# Side-chain substitutions in a nanobody against phospholipase A2

The target was phospholipase A2 from Pteropodinae.

Target sequence: MKGLLILAWFLACGVHTVPGSLLNLMWMIEEVTGKNALINYAFYGCYCGWGGHGTPKDATDWCCWEHDRCYGRMEDNGCKYWTIYKHRVTRGLVTCERGSRCQMGLCNCDRKLVYCLKKNLRSYNNRYRHFPSFCCT

Starting nanobody sequence: QVQLQESGGGLVQAGGSLRLSCAVSGITISTYNMTWYRQAPGKQRELVAIIFSDGSKYMADSAKGRFTISRDNTKNTVYLQMDNLKPEDTAVYYCNANRDPYNYWGQGTQVTVSS

In silico complex, binder last:
């Protein structure tokens, strides 16, 4: 989720060039959930947007908690979260195109996230959309 | 006034089962998010399983397929059923109840899995 915050900063600062790796996650979220990624997920709960602390607030926040851990395992194995990968979405199904170990691993982390977010759209809570991190215990 | 009391820990051989209980007094668990954490010696406390107030349940990857969280609102008690236990499951297991700003912890129960 860290990439959504970085992307939001780039767009807010008027930077016309955005690293393609940040767009992978943003597009996948929007393609699968139908929600704008930056508006709806960049500051959600304790774990969506920025890796945090405390207990996840709800199921949507849990999805982000697991995604942060997935990225953590990739970083432990030498993969950078800004690695560019290719994917396709057909009828809500995400296919990660063949690539390096890091590309496939990061794509899979993002794929798991977007399926989890979609599964939990009914419990998405607007109260958590801009949740302050000091409230995470 | 609020108390969370874990029980059901102990020594078990690998492949065995345990059921942890968290009996809660002073609050009504159905309005809280109830979480099991564990902490092995020398390691950070890690989340194992959560049941949100709406009844939805989630398991950390390390516990999926082996552990099950449940609650009994009439007994005000949360359970962690642990099957196919492995030595790496050895830890102190803690129960947590959270509903902002209220956050309560139990004292923990030791689970030891011998090889």
């Amino acid at each position: 989720m860290k990439g959504l915050l970085i992307l939001a900063w780039f767009l807010a600062c008027g930077v016309h060039t955005v690293p393609g790796s940040l767009l992978n996650l943003m597009w996948m979220i929007e393609e699968v959930t139908g929600k704008n990624a930056l508006i709806n997920y960049a500051f959600y709960g304790c774990y969506c947007g920025w890796g945090g602390h405390g207990t996840p607030k709800d199921a949507t926040d849990w999805c982000c908690w697991e995604h942060d851990r997935c990225y953590g395992r990739m970083e432990d194995n030498g993969c950078k979260y800004w690695t560019i990968y290719k994917h396709r979405v057909t009828r809500g199904l995400v296919t990660c195109e063949r690539g390096s170990r890091c590309q496939m691993g990061l794509c899979n982390c993002d794929r798991k996230l977007v399926y989890c977010l979609k599964k939990n759209l009914r419990s998405y809570n607007n109260r958590y959309r801009h949740f302050p991190s000091f409230c995470c215990t | 006034q609020v108390q969370l009391q874990e029980s059901g820990g102990g020594l078990v051989q690998a492949g065995g089962s345990l059921r942890l209980s968290c009996a809660v007094s002073g609050i009504t668990i159905s309005t809280y998010n109830m979480t099991w954490y564990r902490q092995a010696p020398g390691k950070q406390r890690e989340l194992v399983a959560i049941i949100f107030s709406d009844g939805s349940k989630y398991m950390a990857d390390s516990a999926k397929g082996r552990f099950t969280i449940s609650r009994d609102n009439t007994k005000n008690t949360v359970y962690l059923q642990m099957d196919n236990l492995k030595p790496e499951d050895t830890a102190v297991y803690y129960c947590n109840a959270n509903r902002d700003p209220y956050n309560y912890w139990g004292q923990g129960t030791q689970v030891t899995v011998s090889s």

All structures and binding outcomes described here were computed, and none was tested by experiment.

## CDR3 beside target Thr55 and Lys57

The binder bearing Asp100Trp/Asn103Gln was predicted to underperform the starting design, the first baseline, by a wide margin. In CDR3, Asp100 had formed a salt bridge with target Lys57, while Asn103 had only grazed target Thr137. The variant could not be placed reliably on the target. Losing the charge pair was a plausible cause, but the two substitutions could not be judged separately.

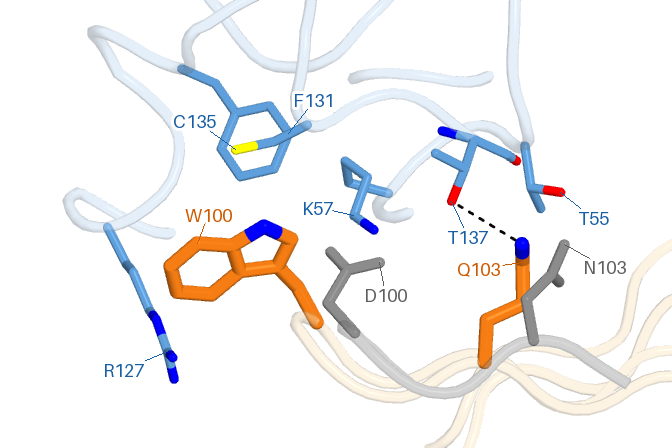
Asp100Trp/Asn103Gln near target Lys57, Phe131 and Thr137, with old side chains in gray, new ones in orange and target residues in blue. Each close-up shows one of several predicted models, with close polar atoms joined by dashes; a bond that most other predictions lack is treated as absent in the text.

The binder with Asn96His was expected to bind more avidly than the baseline, and replaced it. Both side chains made only marginal contact with target Thr55, but binder Asn103 gained a hydrogen bond to target Thr137. The larger histidine may have helped indirectly, by adjusting how CDR3 sat.

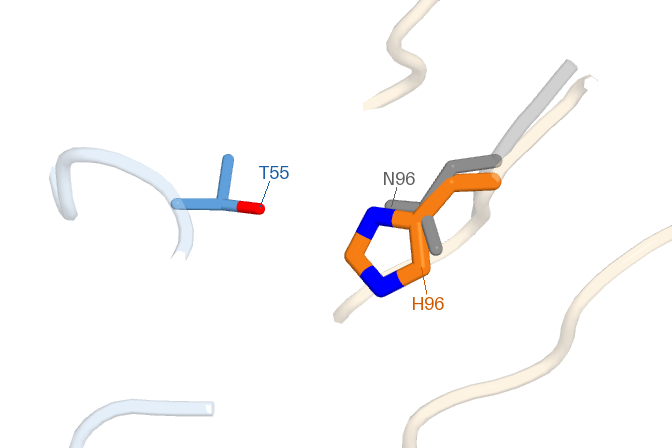
Asn96His beside target Thr55.

## CDR2 and the helix carrying target Trp62

Ile50Thr likely disfavored complex formation, and strongly so. Ile50 of CDR2 had rested against target Trp62, and with threonine no dependable binding geometry emerged. A smaller, more polar side chain presumably covered the indole ring poorly.

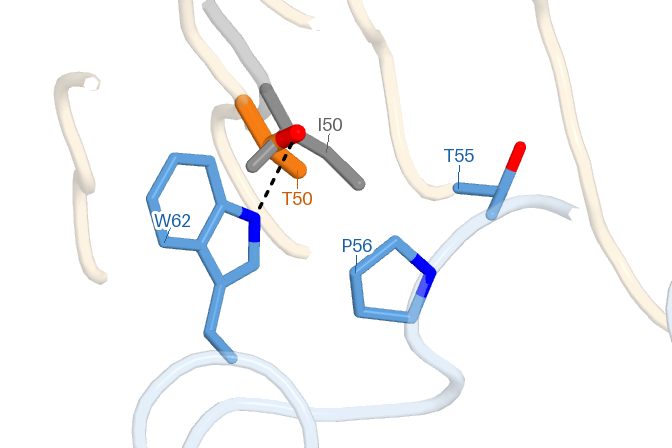
Ile50Thr with target Thr55, Pro56 and Trp62.

The computed effect of Met59Tyr on binding was favorable, and Tyr59 joined His96 in the baseline. Before and after, this CDR2 residue merely brushed target Trp62 and Glu66, so its own contacts did not explain the gain. Farther away, binder Asn98 recovered a hydrogen bond to target Lys57 that the starting design had also made.

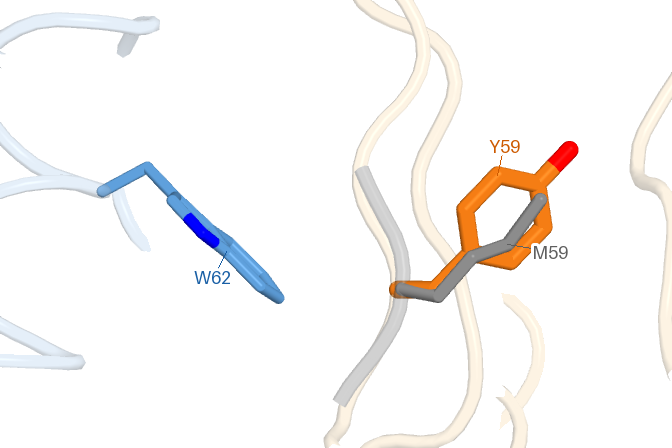
Met59Tyr beside target Trp62.

Predicted affinity following Ile50Glu turned out far lower than the baseline's. As with threonine, the isoleucine's packing against target Trp62 gave way to an uncertain arrangement. A carboxylate is costly to remove from water, and the two results together suggested that this position needed a nonpolar side chain.

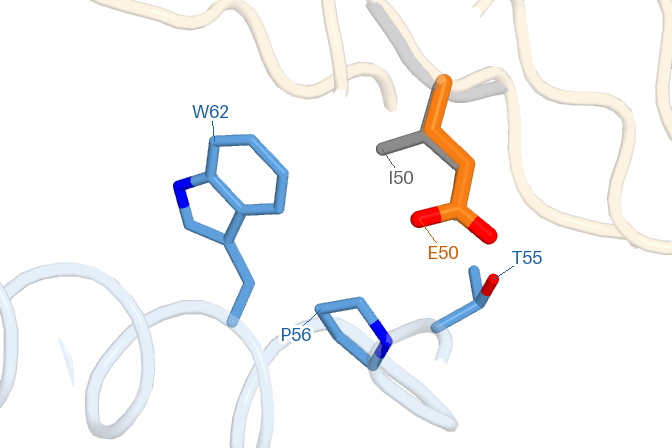
Ile50Glu laid onto the earlier design's pose, with target Thr55, Pro56 and Trp62.

The binder bearing Phe52Asp fell far short of the baseline in the predictions. The CDR2 phenylalanine had lain across target Pro56, Lys57, Asp58, Ala59 and Trp62, where a loop runs into a helix. The variant yielded no trustworthy complex. Aspartate probably could not cover so broad a surface, and target Asp58 may also have repelled it.

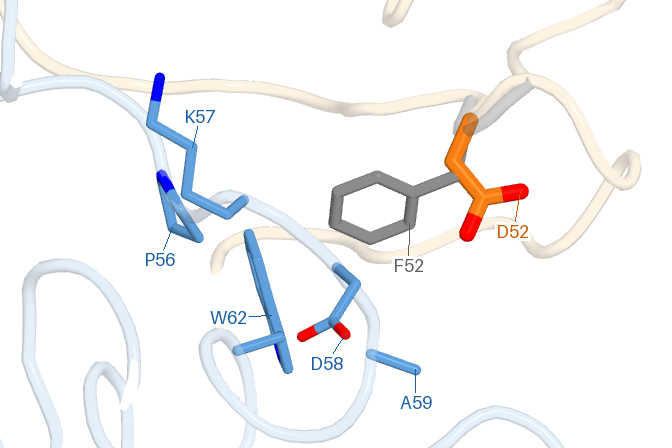
Phe52Asp laid onto the earlier design's pose, with target Pro56, Lys57, Asp58, Ala59 and Trp62.

## CDR3 between target Lys57 and the C-terminus

The binder with Asn98Ser/Asn103Leu was expected to bind much less avidly than the baseline. Asn98 had hydrogen-bonded to target Lys57, and Asn103 to target Thr137, whereas the variant's placement was uncertain. Serine has a shorter reach and leucine's side chain cannot form hydrogen bonds, so either substitution could have been responsible.

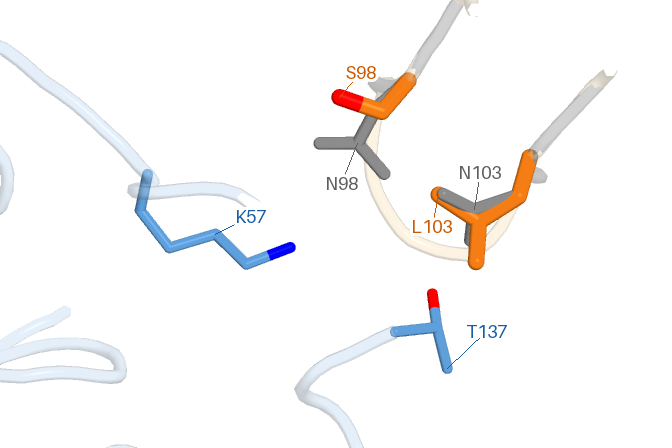
Asn98Ser/Asn103Leu laid onto the earlier design's pose, with target Lys57 and Thr137.

Asp100Tyr likely hindered complex formation severely. The aspartate had lain against target Lys57 and Phe131 while pairing with the lysine's charge. Tyrosine leaned on target Phe131 and Cys135 instead, and the binder shifted on the target. Aromatic packing apparently could not make up for the salt bridge.

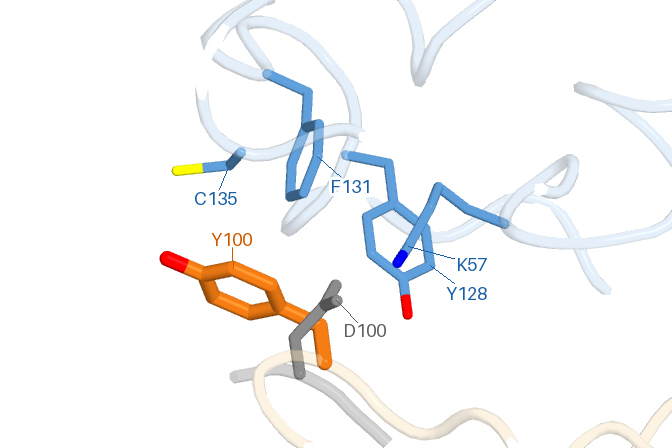
Asp100Tyr among target Lys57, Tyr128, Phe131 and Cys135.

## Around target Asn120, Ser123 and Thr137

The modelled effect of Tyr58Arg on binding was favorable, and the substitution was carried forward. At this CDR2 position, arginine preserved the tyrosine's contact with target Trp62 and its hydrogen bond to target Asn120. It gave up target Ala59, and binder Phe52 stopped packing against target Pro56. The contacts alone did not account for the improvement, although arginine's flexible stem and flat, charged tip may suit a site between an indole and an amide.

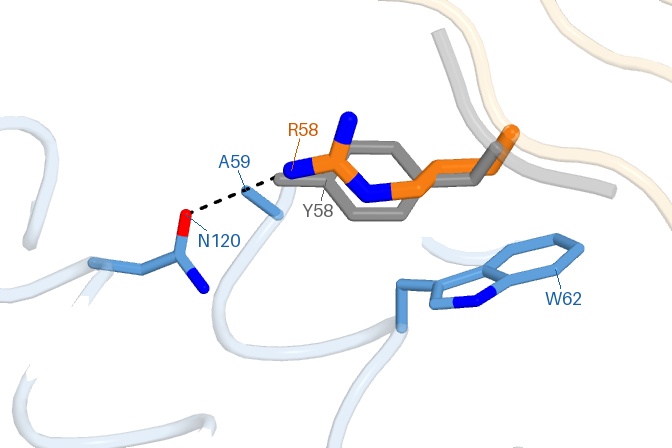
Tyr58Arg with target Ala59, Trp62 and Asn120.

Predicted affinity following Ser56Gln/Asn103Thr turned out higher, and both substitutions entered the baseline. Ser56 in CDR2 had lacked a consistent partner, whereas the longer glutamine reached target Ser123 with a hydrogen bond. In CDR3, Thr103 kept the hydrogen bond to target Thr137 and also nestled against that residue, while binder His96 gained a hydrogen bond to its backbone. Either loop, or both, could have supplied the benefit.

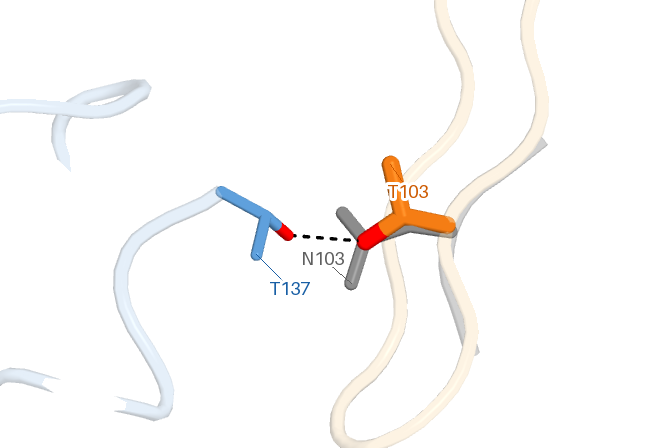
Asn103Thr beside target Thr137.

The binder bearing Arg58Leu was predicted to perform far below this baseline. Leucine touched target Ala59 and Trp62, and binder Leu47 picked up target Pro56, but the hydrogen bond to target Asn120 disappeared. So did the bond from binder Gln56 to target Ser123 and the salt bridge from binder Lys64 to target Glu66. Since tyrosine and arginine had both reached the asparagine, position 58 seemed to need a polar tip as well as bulk.

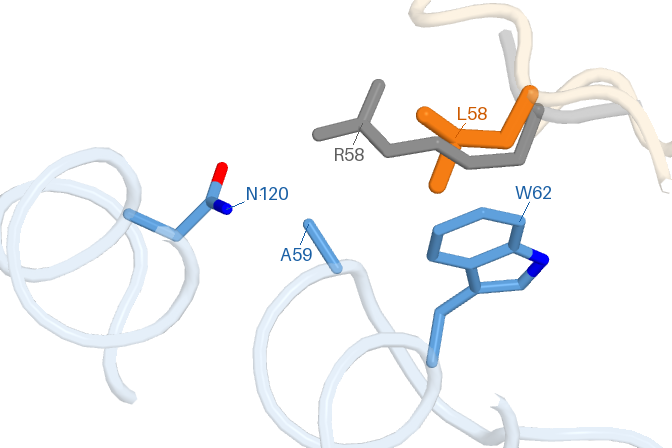
Arg58Leu with target Ala59, Trp62 and Asn120.

## The loops facing target Lys57 and Trp62

The binder with Asp100Leu was expected to bind less avidly than the baseline. Like tyrosine, leucine settled against target Phe131 and Cys135 and forfeited the salt bridge to target Lys57. Binder Asn98 gained a hydrogen bond to target Thr137, but binder His96 lost its own, and binder Thr35 no longer rested on target Thr55. This again pointed to the value of the negative charge.

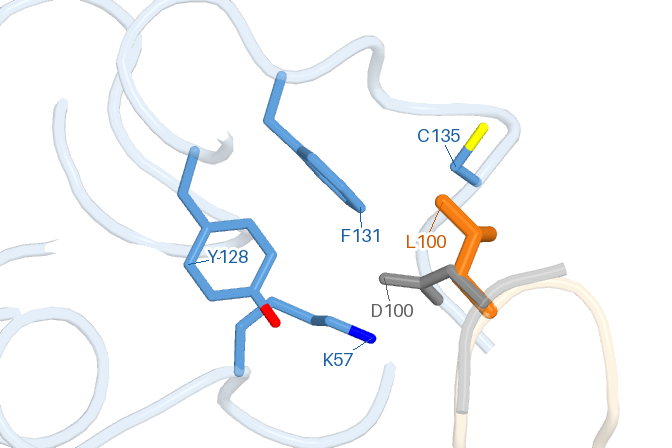
Asp100Leu among target Lys57, Tyr128, Phe131 and Cys135.

Tyr59Leu likely left complex formation about the same, and the baseline kept its tyrosine. Leucine skimmed target Trp62 and dropped the faint contact with target Glu66, while binder Leu47 gained packing against target Pro56. An aromatic ring therefore seemed dispensable at this peripheral position.

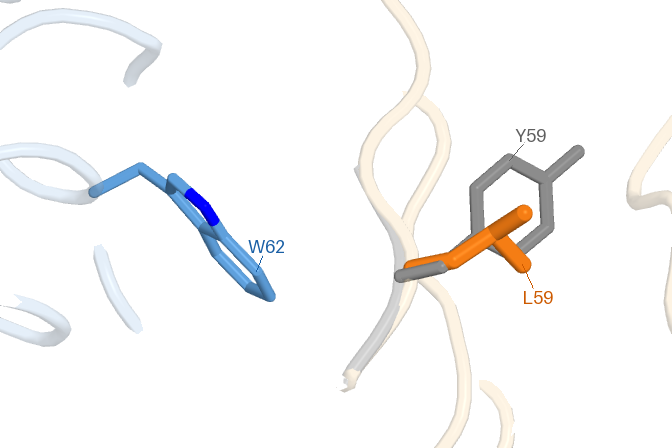
Tyr59Leu beside target Trp62.

The computed effect of Phe52Ile/Asp100Ser on binding was strongly detrimental. The pair removed both the ring covering target Lys57, Asp58 and Ala59 and the carboxylate paired with that lysine, leaving no credible bound structure. Each position had been sensitive when changed alone, so both may have contributed.

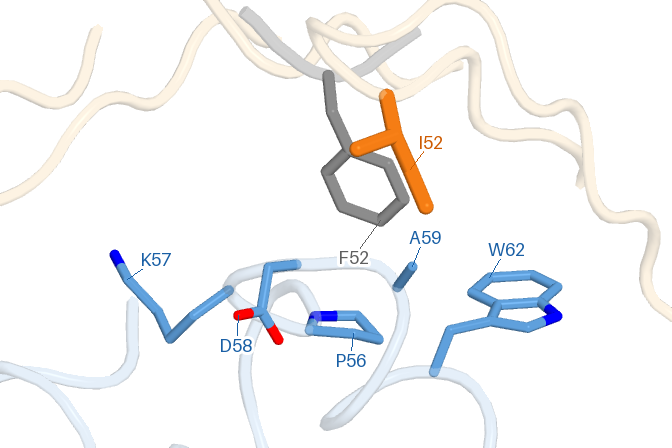
Phe52Ile with target Pro56, Lys57, Asp58, Ala59 and Trp62.

Predicted affinity following Asn98Arg turned out much lower. Where asparagine had hydrogen-bonded to target Lys57, arginine put a positive charge near the lysine. It did form hydrogen bonds to target Thr137 and the backbone of target Cys135. However, target Thr137 lost its backbone bond with binder His96 and its packing with binder Thr103, and binder Thr35 came off target Thr55. Repulsion and disturbed contacts probably outweighed the new bonds.

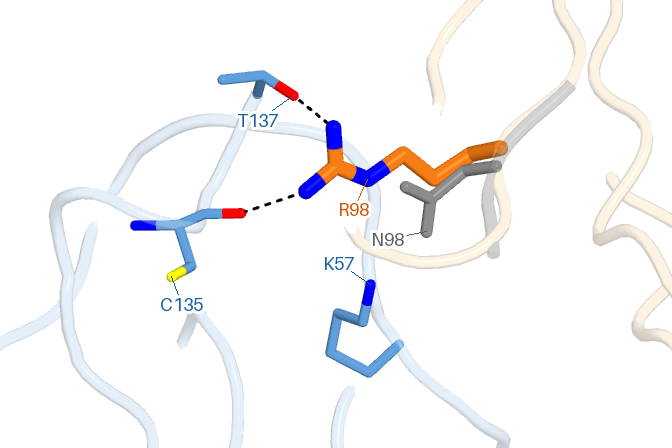
Asn98Arg with target Lys57, Cys135 and Thr137.

## The interface as a whole

The best design carried Ser56Gln/Tyr58Arg/Met59Tyr/Asn96His/Asn103Thr and was predicted to bind far better than the starting nanobody.

Final sequence: QVQLQESGGGLVQAGGSLRLSCAVSGITISTYNMTWYRQAPGKQRELVAIIFSDGQKRYADSAKGRFTISRDNTKNTVYLQMDNLKPEDTAVYYCHANRDPYTYWGQGTQVTVSS

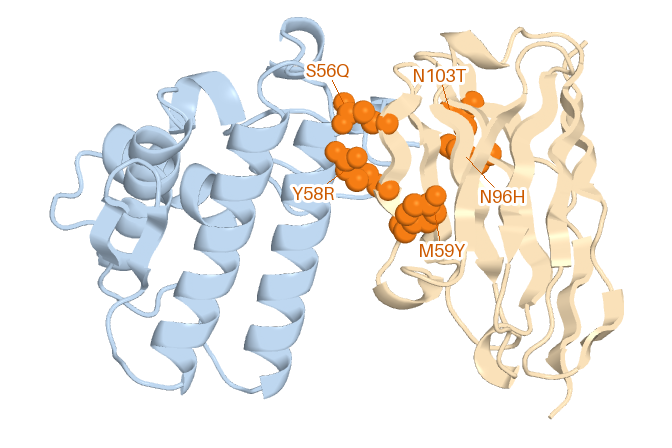
The final complex, with the target in pale blue, the binder in pale orange and side chains that differ from the start as orange spheres.

The predictions favored a binder that surrounded target Lys57 with a negative charge at position 100, a neutral hydrogen-bonding amide at 98 and an aromatic ring at 52, while binder Asn33 held the lysine's backbone. Target Trp62 was best served by nonpolar Ile50, alongside framework Leu47, and by a long side chain at 58 whose polar tip reached target Asn120. Framework Tyr37 hydrogen-bonded to target Thr55 and framework Lys64 paired with target Glu66, though neither was varied.

Around this core, the models preferred binder His96, tyrosine or leucine at 59, and Gln56 together with Thr103, which reached target Ser123 and Thr137 respectively. They disfavored polar replacements at 50, aspartate at 52, a purely hydrophobic side chain at 58, a positive charge at 98, and trading the salt bridge at 100 for hydrophobic contact.